# Side-chain variants of a nanobody against Helicobacter pylori dUTPase

A surface that mixes exposed aliphatic side chains with charged residues and free backbone groups poses a chemical problem: a binder must cover the nonpolar parts while compensating the polar ones for the water they lose. The site examined here, on deoxyuridine 5'-triphosphate nucleotidohydrolase (dUTPase) from Helicobacter pylori, presented such a mixture. Its strands carried valine, leucine, isoleucine and lysine, and its loops included aspartates and a tyrosine.

Target sequence: MKIKIQKIHPNALIPKYQTDGSSGFDLHAVEEVMIKPHSVGLVKIGICLSLEVGYELQVRTRSGLALNHQVMVLNSPGTVDNDYRGEIKVILANLSDKDFKVQVGDRIAQGVVQKTYKAEFIECEQLDETSRGSGGFGSTGVSKA

Starting nanobody (VHH) sequence: QVQLQESGGGLVQAGGSLRLSCTTSGFTFGISIDSWFRQAPGEEREFVGAILSRGDVTDYADSVKGRFTISRDNAKNTFYLQMNSLKTEDTAVYYCAKMNLRFWADTAKEYDYWGQGTQVTVSS

This is the structural model for those sequences.
């Protein structure tokens, strides 16, 4: 899939997948940000994307940041609509007791392009029975296997 | 139903200051982005700035950085736009807006709830 991309900051980097098997591409910070302990910061990525109808961009936490720094994308996955043309910005939460310093070029999140489906809801008075039925809580009990 | 109402608009001389308020009512689930937009005659709505509903995270359009400050008072369900060093180019109808946090957005079509607008006129 081809995605048009615009850089709107001199420090912006075009995202790359790390490997052919990677589901996500890295998002790079364009400015320094200090995020205090137990606080939230906004990190600019300096790019704008043009996605096709039927797709969204998900902004997800990088596992290395979560494990090593206790830093996550606050609204993971950030769900960016296909017709959004503004700058991609990432909201990071620092769950640790230490300052987290974002430096220019740091990989602070990952993007995943995801196919989406729109539902049409049809109201009904009762749902069809399944092989499970409505017995999820009562039929097997919690205290006995 | 979420409802927004602006107040504090009016006429001010260039170089002056004005403070807008946006009072919110109704329930929003989770964290939201609270924003100010403005619209001059014949123009599209322009992003002015935003604040996260929990915390101090803000962002501003380049045209207002250093002159405008967004703040909030959660006890009053109100957020504010402090406008200093006003210029005639700041003349517009100012709207407050709110969206539930799906991603950080600075374009008007992403915002779910809107106030009715308040006129700000900056005279020379």
């Amino acid at each position: 899939m081809k995605i048009k991309i615009q850089k709107i900051h001199p420090n912006a980097l075009i995202p790359k997948y790390q490997t052919d098997g990677s589901s996500g591409f890295d998002l790079h910070a364009v400015e320094e940000v200090m995020i205090k302990p137990h606080s939230v910061g906004l990190v600019k990525i300096g790019i704008c994307l043009s996605l096709e109808v039927g797709y969204e961009l998900q902004v997800r936490t990088r596992s290395g940041l979560a494990l090593n720094h206790q830093v996550m994308v606050l609204n993971s996955p950030g769900t960016v609509d296909n017709d959004y043309r503004g700058e991609i910005k990432v909201i990071l939460a620092n769950l640790s007791d230490k300052d987290f310093k974002v430096q220019v070029g740091d990989r602070i999140a990952q993007g995943v392009v995801q196919k989406t489906y729109k539902a049409e809801f049809i109201e009904c008075e009762q749902l069809d029975e399944t092989s499970r039925g409505s017995g999820g809580f009562g039929s097997t009990g919690v205290s006995k296997a | 139903q979420v409802q927004l109402q602006e107040s504090g608009g009016g006429l001010v001389q260039a170089g002056g200051s004005l403070r807008l308020s946006c009072t919110t009512s109704g329930f929003t689930f989770g964290i939201s982005i609270d924003s100010w937009f403005r619209q001059a005659p014949g123009e599209e709505r322009e992003f002015v700035g935003a604040i996260l509903s929990r915390g101090d995270v803000t962002d501003y359009a380049d045209s207002v950085k250093g002159r405008f400050t967004i703040s909030r008072d959660n006890a009053k369900n109100t957020f504010y736009l402090q406008m200093n060093s006003l210029k005639t180019e700041d003349t517009a109808v100012y709207y407050c807006a709110k969206m539930n946090l799906r991603f950080w957005a600075d374009t008007a079509k992403e915002y779910d709830y809107w106030g009715q607008g308040t006129q700000v006129t900056v005279s020379s």

All structures and effects on binding were computed, and none was measured. Residues were numbered sequentially along each chain, without an antibody scheme. Each variant was made from the incumbent, the best design at that point, and its mutations were carried forward only if it ranked higher. Mutations always refer to the binder.

## A105L

If A105L were made, binding would probably be severely compromised. Ala105 in CDR3 lay against target Tyr84, and the leucine variant could not be placed reliably on the target. The space beside that ring may have been too small for a branched side chain.

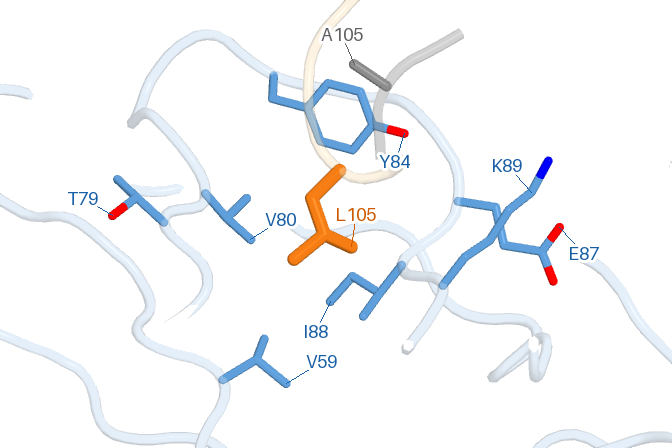
A105L, with the old side chain gray, the new one orange, and target residues including Thr79, Val80 and Tyr84 blue. Each close-up shows one of several predicted models, with close polar atoms joined by dashes; the text follows the consensus of the predictions, so the two can differ.

## T107W

The model indicated that T107W greatly weakened the interface. Thr107 in CDR3 only grazed target Tyr84 and Gly86, and tryptophan yielded no dependable complex. A bulky, rigid indole was perhaps hard to accommodate beside this loop.

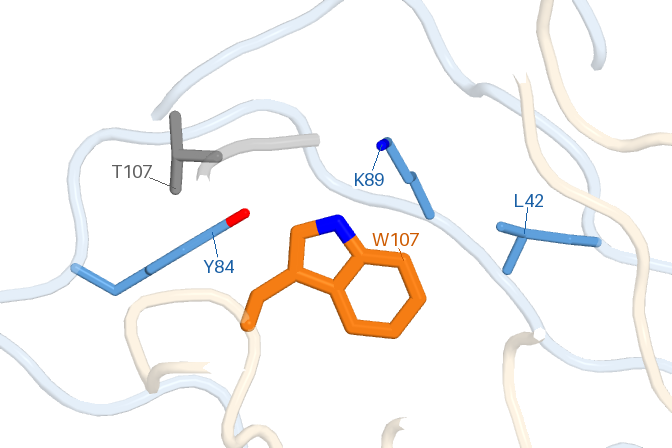
T107W, with the old binder laid onto the new pose, and target Leu42, Tyr84 and Lys89.

## L52F

Should L52F be adopted, the target would be expected to be held about equally tightly. Leu52 in CDR2 made marginal contact with target Val40 and Leu74, whereas phenylalanine rested against both. Binder Asp106 also came near the like-charged target Glu87, which may have offset the added packing.

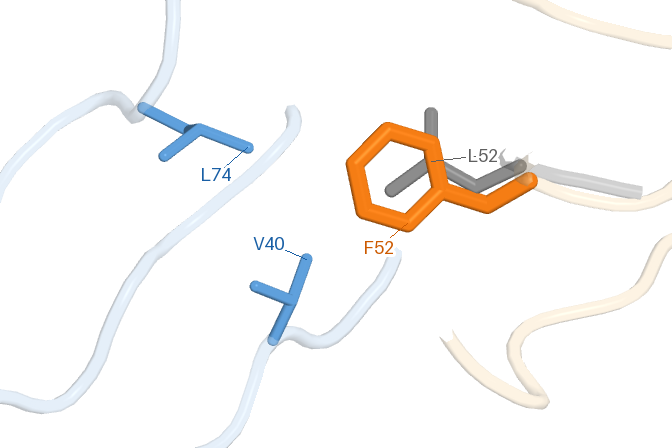
L52F with target Val40 and Leu74.

## F103T

With F103T in place, predicted engagement of the target was far worse than by the incumbent. Phe103 in CDR3 sat against target Thr79, Val80 and Tyr84, and the variant had no credible bound arrangement. Small, polar threonine probably could not cover the same surface.

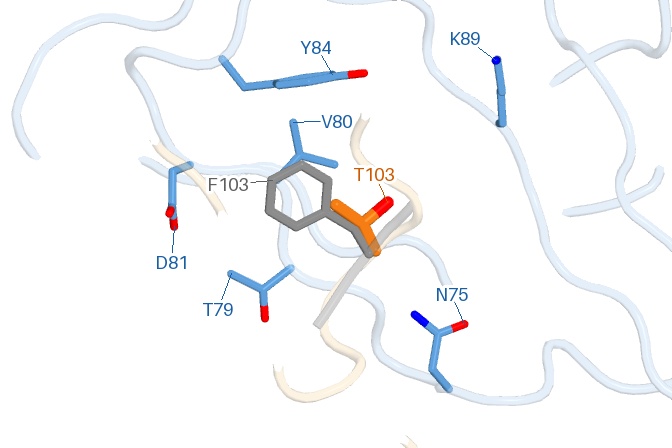
F103T with target residues including Thr79, Val80 and Tyr84.

## D106Q

D106Q left the modelled hold on the target about as it was. Asp106 in CDR3 formed a hydrogen bond with target Tyr84 and a salt bridge with target Lys89, while glutamine only hydrogen-bonded to that lysine. Binder Asp59 lost its salt bridge to target Lys44, and binder Ala105 and Glu110 their packing with Tyr84, although binder Leu52 reached target Ile91. A charge at position 106 appeared dispensable.

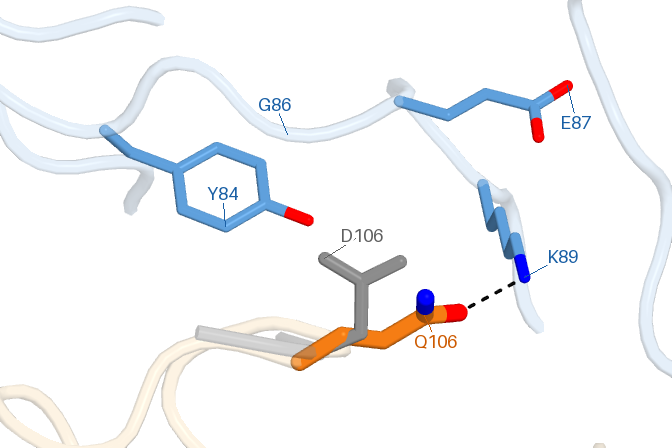
D106Q with target Tyr84, Gly86, Glu87 and Lys89.

## R102G

In the R102G variant, computed recognition of the target was much poorer. Arg102 in CDR3 hydrogen-bonded through its backbone to target Asn75 and Thr79, and formed a salt bridge with target Asp81. Glycine gave no reliable complex, possibly because it both removed the charge and loosened the loop.

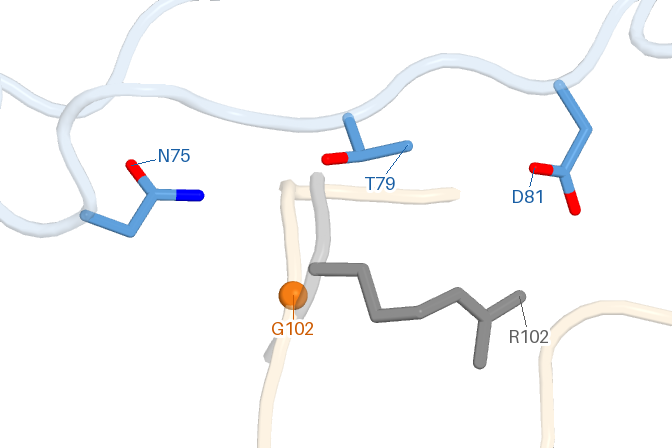
R102G with target Asn75, Thr79 and Asp81.

## F103H

If F103H were made, binding would probably be compromised. Histidine retained phenylalanine's contacts with target Thr79, Val80 and Tyr84 and added a hydrogen bond to the Thr79 backbone, but binder Ala105 lost its packing against Tyr84. A smaller, more polar ring seemed only a partial substitute on this patch.

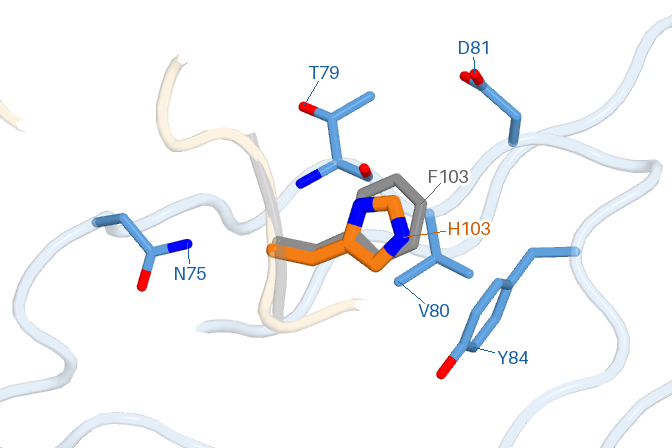
F103H with target residues including Thr79, Val80 and Tyr84.

## D106S

According to the model, D106S left the interface about as strong as before. Serine scarcely reached target Tyr84 and Lys89, giving up aspartate's bonds to both, and binder Val57 no longer rested on target Leu42. Those polar bonds may have done little more than repay the cost of displacing water.

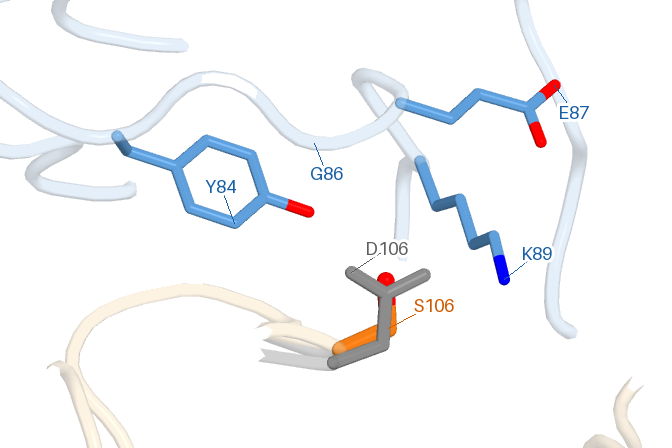
D106S with target Tyr84, Gly86, Glu87 and Lys89.

## G55Y

Should G55Y be adopted, the target would be held more tightly, the model predicted. Gly55 in CDR2 had no persistent contact, whereas tyrosine lay against target Val40 and Leu74. The ring probably helped by covering exposed nonpolar surface. This variant became the incumbent.

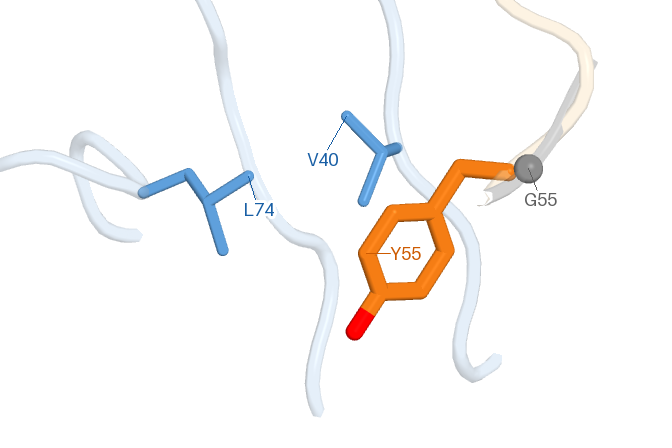
G55Y with target Val40 and Leu74.

## R102S

With R102S in place, the target was predicted to be engaged less well than by the incumbent. Serine kept the backbone hydrogen bonds to target Asn75 and Thr79, and its hydroxyl bonded to the Thr79 backbone. The salt bridge to target Asp81 disappeared, a likely cause of the decline, as did the contact of binder Val57 with target Leu42.

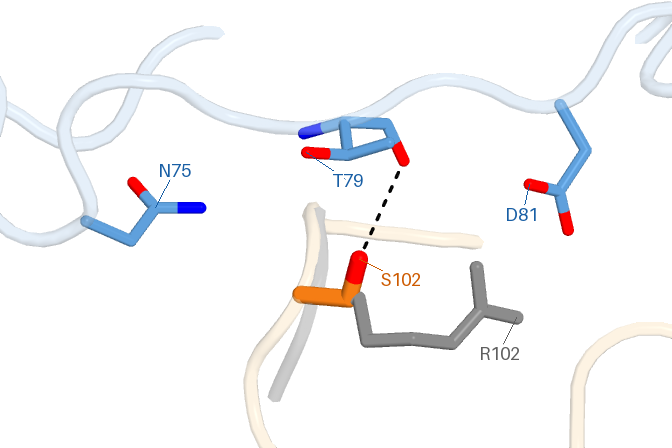
R102S with target Asn75, Thr79 and Asp81.

## W104F and D106Y

Together, W104F and D106Y left the computed hold on the target far looser. Trp104 in CDR3 had covered target Leu42, Lys89 and Ile91, and binder Asp106 had bonded to target Tyr84 and Lys89. The variant could not be positioned with confidence, and the smaller ring at 104, the larger residue at 106, or both could have been responsible.

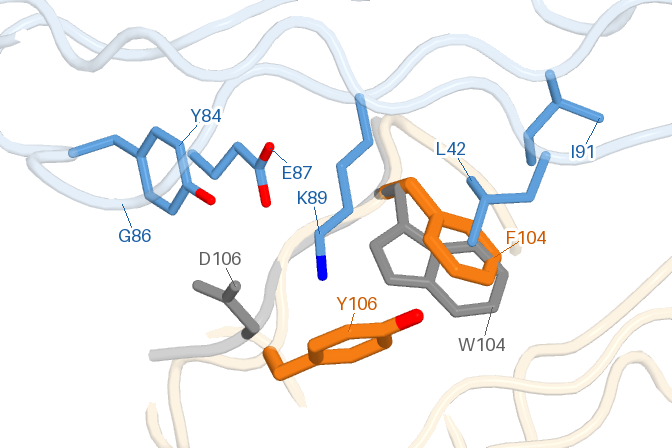
W104F and D106Y with target residues including Leu42, Tyr84, Lys89 and Ile91.

## T107E

In the T107E variant, predicted recognition was better. Binder Thr107 by then rested on target Tyr84. Glutamate preserved that contact, extended along target Arg85 and hydrogen-bonded to the backbone of Arg85 and Gly86, while binder Glu110 gained contact with target Asp81. A flexible side chain ending in hydrogen-bond acceptors apparently suited this loop better than tryptophan had. T107E joined G55Y in the incumbent.

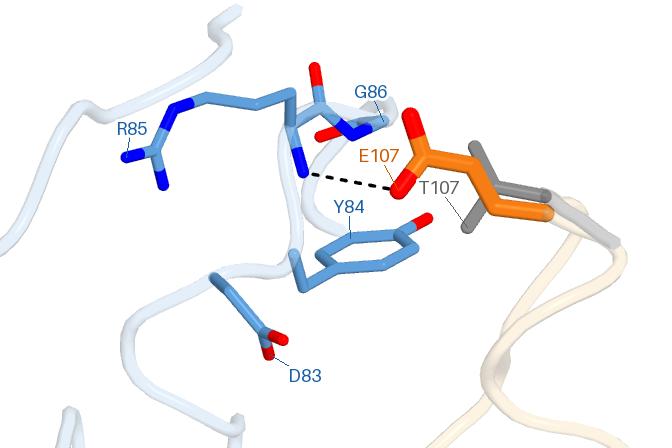
T107E with target Asp83, Tyr84, Arg85 and Gly86.

## K109Y

If K109Y were made, binding would probably be greatly impaired. Lys109 in CDR3 lay against target Asp83 and hydrogen-bonded to its backbone; tyrosine did both and also bonded to the backbone of target Tyr84. However, binder Phe103 and Ala105 lost packing with target Asp81 and Tyr84, respectively, and binder Glu107 lost its hydrogen bond to target Arg85. These shifts may have outweighed the new bond.

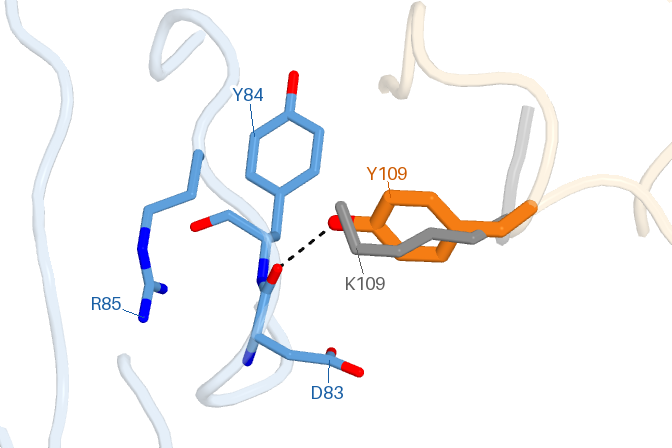
K109Y with target Asp83, Tyr84 and Arg85.

## L101W

The model indicated that L101W sharply weakened the interface. Leucine and tryptophan at this CDR3 position both contacted target Asn75 and Ile91, but binder Phe103 and Glu110 ceased to pack against target Asp81. The indole may have displaced the loop, though the contacts did not account for so large a decline.

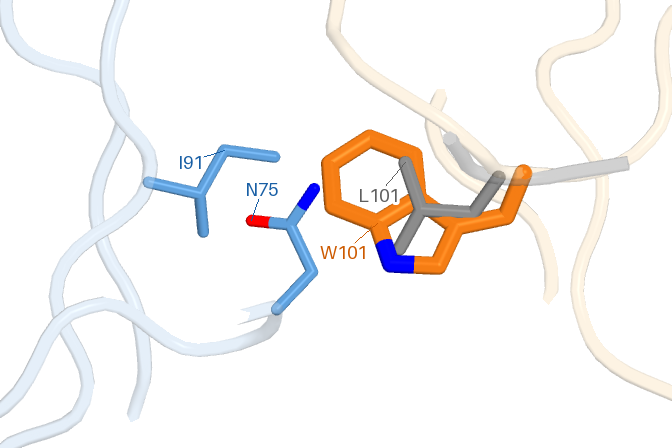
L101W with target Asn75 and Ile91.

## D106E and K109W

Should D106E and K109W be adopted, the expected hold on the target would be about the same. Binder Glu106 kept the salt bridge to target Lys89 without the bond to target Tyr84, and binder Trp109 only brushed target Asp83. Binder Leu52 gained contact with target Ile91, while binder Phe103, Ala105 and Glu107 lost some packing. Lysine at 109 was thus not essential in this pairing, although the mutations may have offset each other. Neither was carried forward.

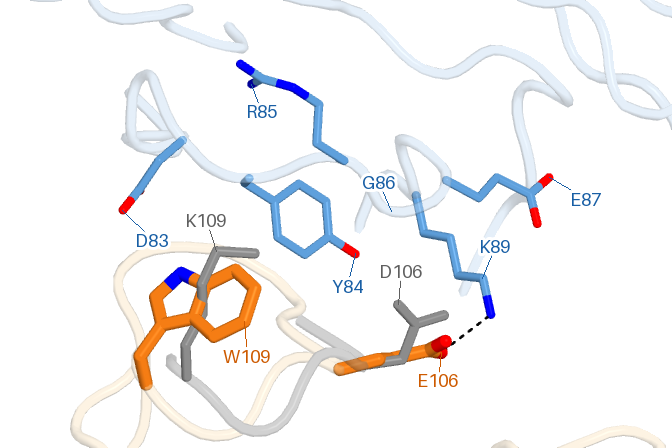
D106E and K109W with target residues including Asp83, Tyr84 and Lys89.

## R102G on the G55Y, T107E background

With R102G in place, modelled engagement was again far worse than by the incumbent. This time a complex was obtained, with the backbone hydrogen bonds to target Asn75 and Thr79 intact but no salt bridge to target Asp81. Binder Leu101, Phe103 and Ala105 lost contact with target Ile91, Asp81 and Tyr84, respectively, consistent with a less firmly seated loop.

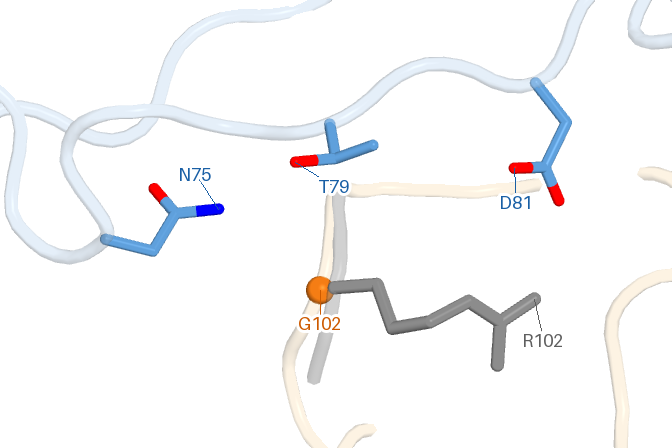
R102G with target Asn75, Thr79 and Asp81.

## R102T

R102T left the predicted hold looser than the incumbent's. Threonine preserved the backbone bonds to target Asn75 and Thr79 but could not replace arginine's pairing with target Asp81. Like serine, it cost less than glycine, suggesting that both charge and backbone restraint mattered.

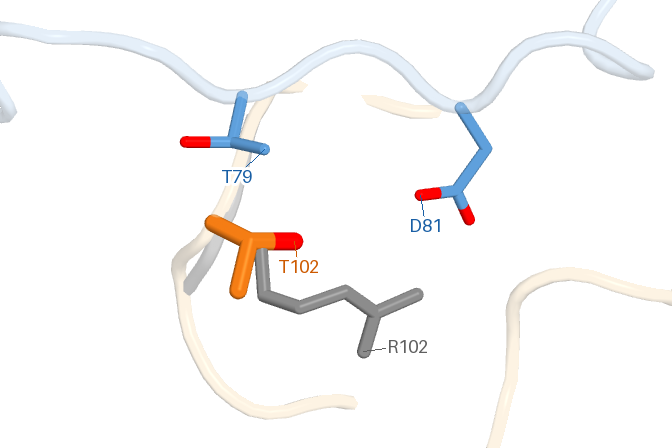
R102T with target Thr79 and Asp81.

## F103I

In the F103I variant, computed recognition was much poorer. Isoleucine still met target Thr79, Val80 and Tyr84, but no longer Asp81. Binder Arg102 lost its salt bridge, and binder Ala105 and Asp106 lost their interactions with Tyr84. Given the milder penalty for histidine, a flat ring seemed more important than hydrophobicity alone.

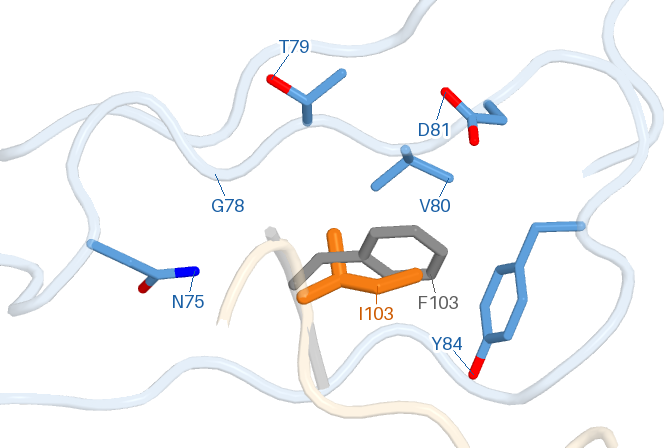
F103I with target residues including Thr79, Val80, Asp81 and Tyr84.

## G30S and D106E

If G30S and D106E were made together, binding would probably be improved. Position 30 in CDR1 had no stable target contact before or after. Binder Glu106 kept the salt bridge to target Lys89 and also packed against it, but gave up the hydrogen bond to target Tyr84. Binder Leu101, Phe103 and Ala105 lost some packing. The contacts did not clearly explain the gain, and neither mutation could be credited alone. Both were retained.

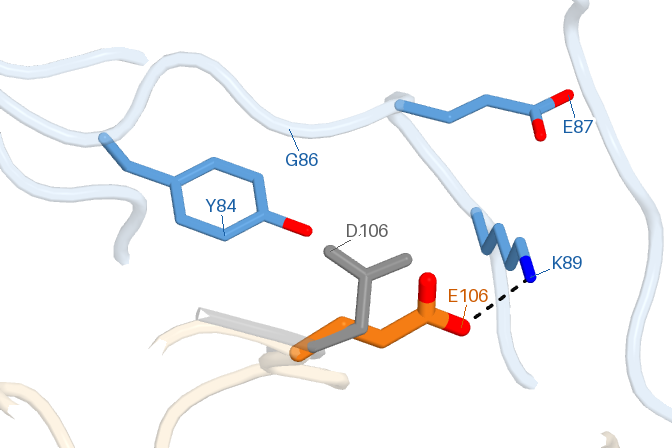
D106E with target Tyr84, Gly86, Glu87 and Lys89.

## The design carrying G30S, G55Y, D106E and T107E

The best design overall ranked far above the start in predicted binding, and its interface was modelled with confidence.

Final sequence: QVQLQESGGGLVQAGGSLRLSCTTSGFTFSISIDSWFRQAPGEEREFVGAILSRYDVTDYADSVKGRFTISRDNAKNTFYLQMNSLKTEDTAVYYCAKMNLRFWAEEAKEYDYWGQGTQVTVSS

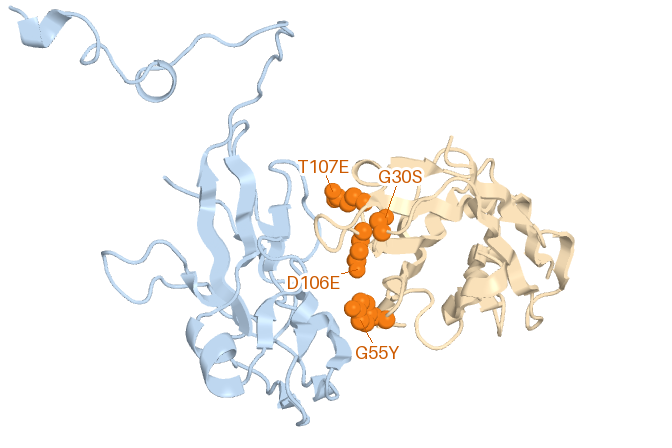
The final complex, with the target pale blue, the binder pale orange and side chains that differ from the start as orange spheres.

The predictions favored an interface carried by CDR3, with arginine at binder position 102 pairing with target Asp81 and phenylalanine at 103 covering target Thr79, Val80 and Tyr84. Binder Trp104, Val57 and Asp59 covered the strands around target Leu42, with Asp59 bridging to target Lys44 and Lys89, although none was varied alone. At the edges, the model preferred tyrosine at binder position 55, over target Val40, and glutamate at 107, against the backbone of target Arg85. Binder position 106 tolerated several polar side chains, and glutamate there was favored in combination with Ser30.

The predictions argued against added bulk at binder positions 101 and 105, tryptophan at 107, tyrosine at 109, and W104F combined with D106Y. Most consistently, they disfavored replacing the binder's Arg102 with a small neutral residue or giving up the phenyl ring of its Phe103.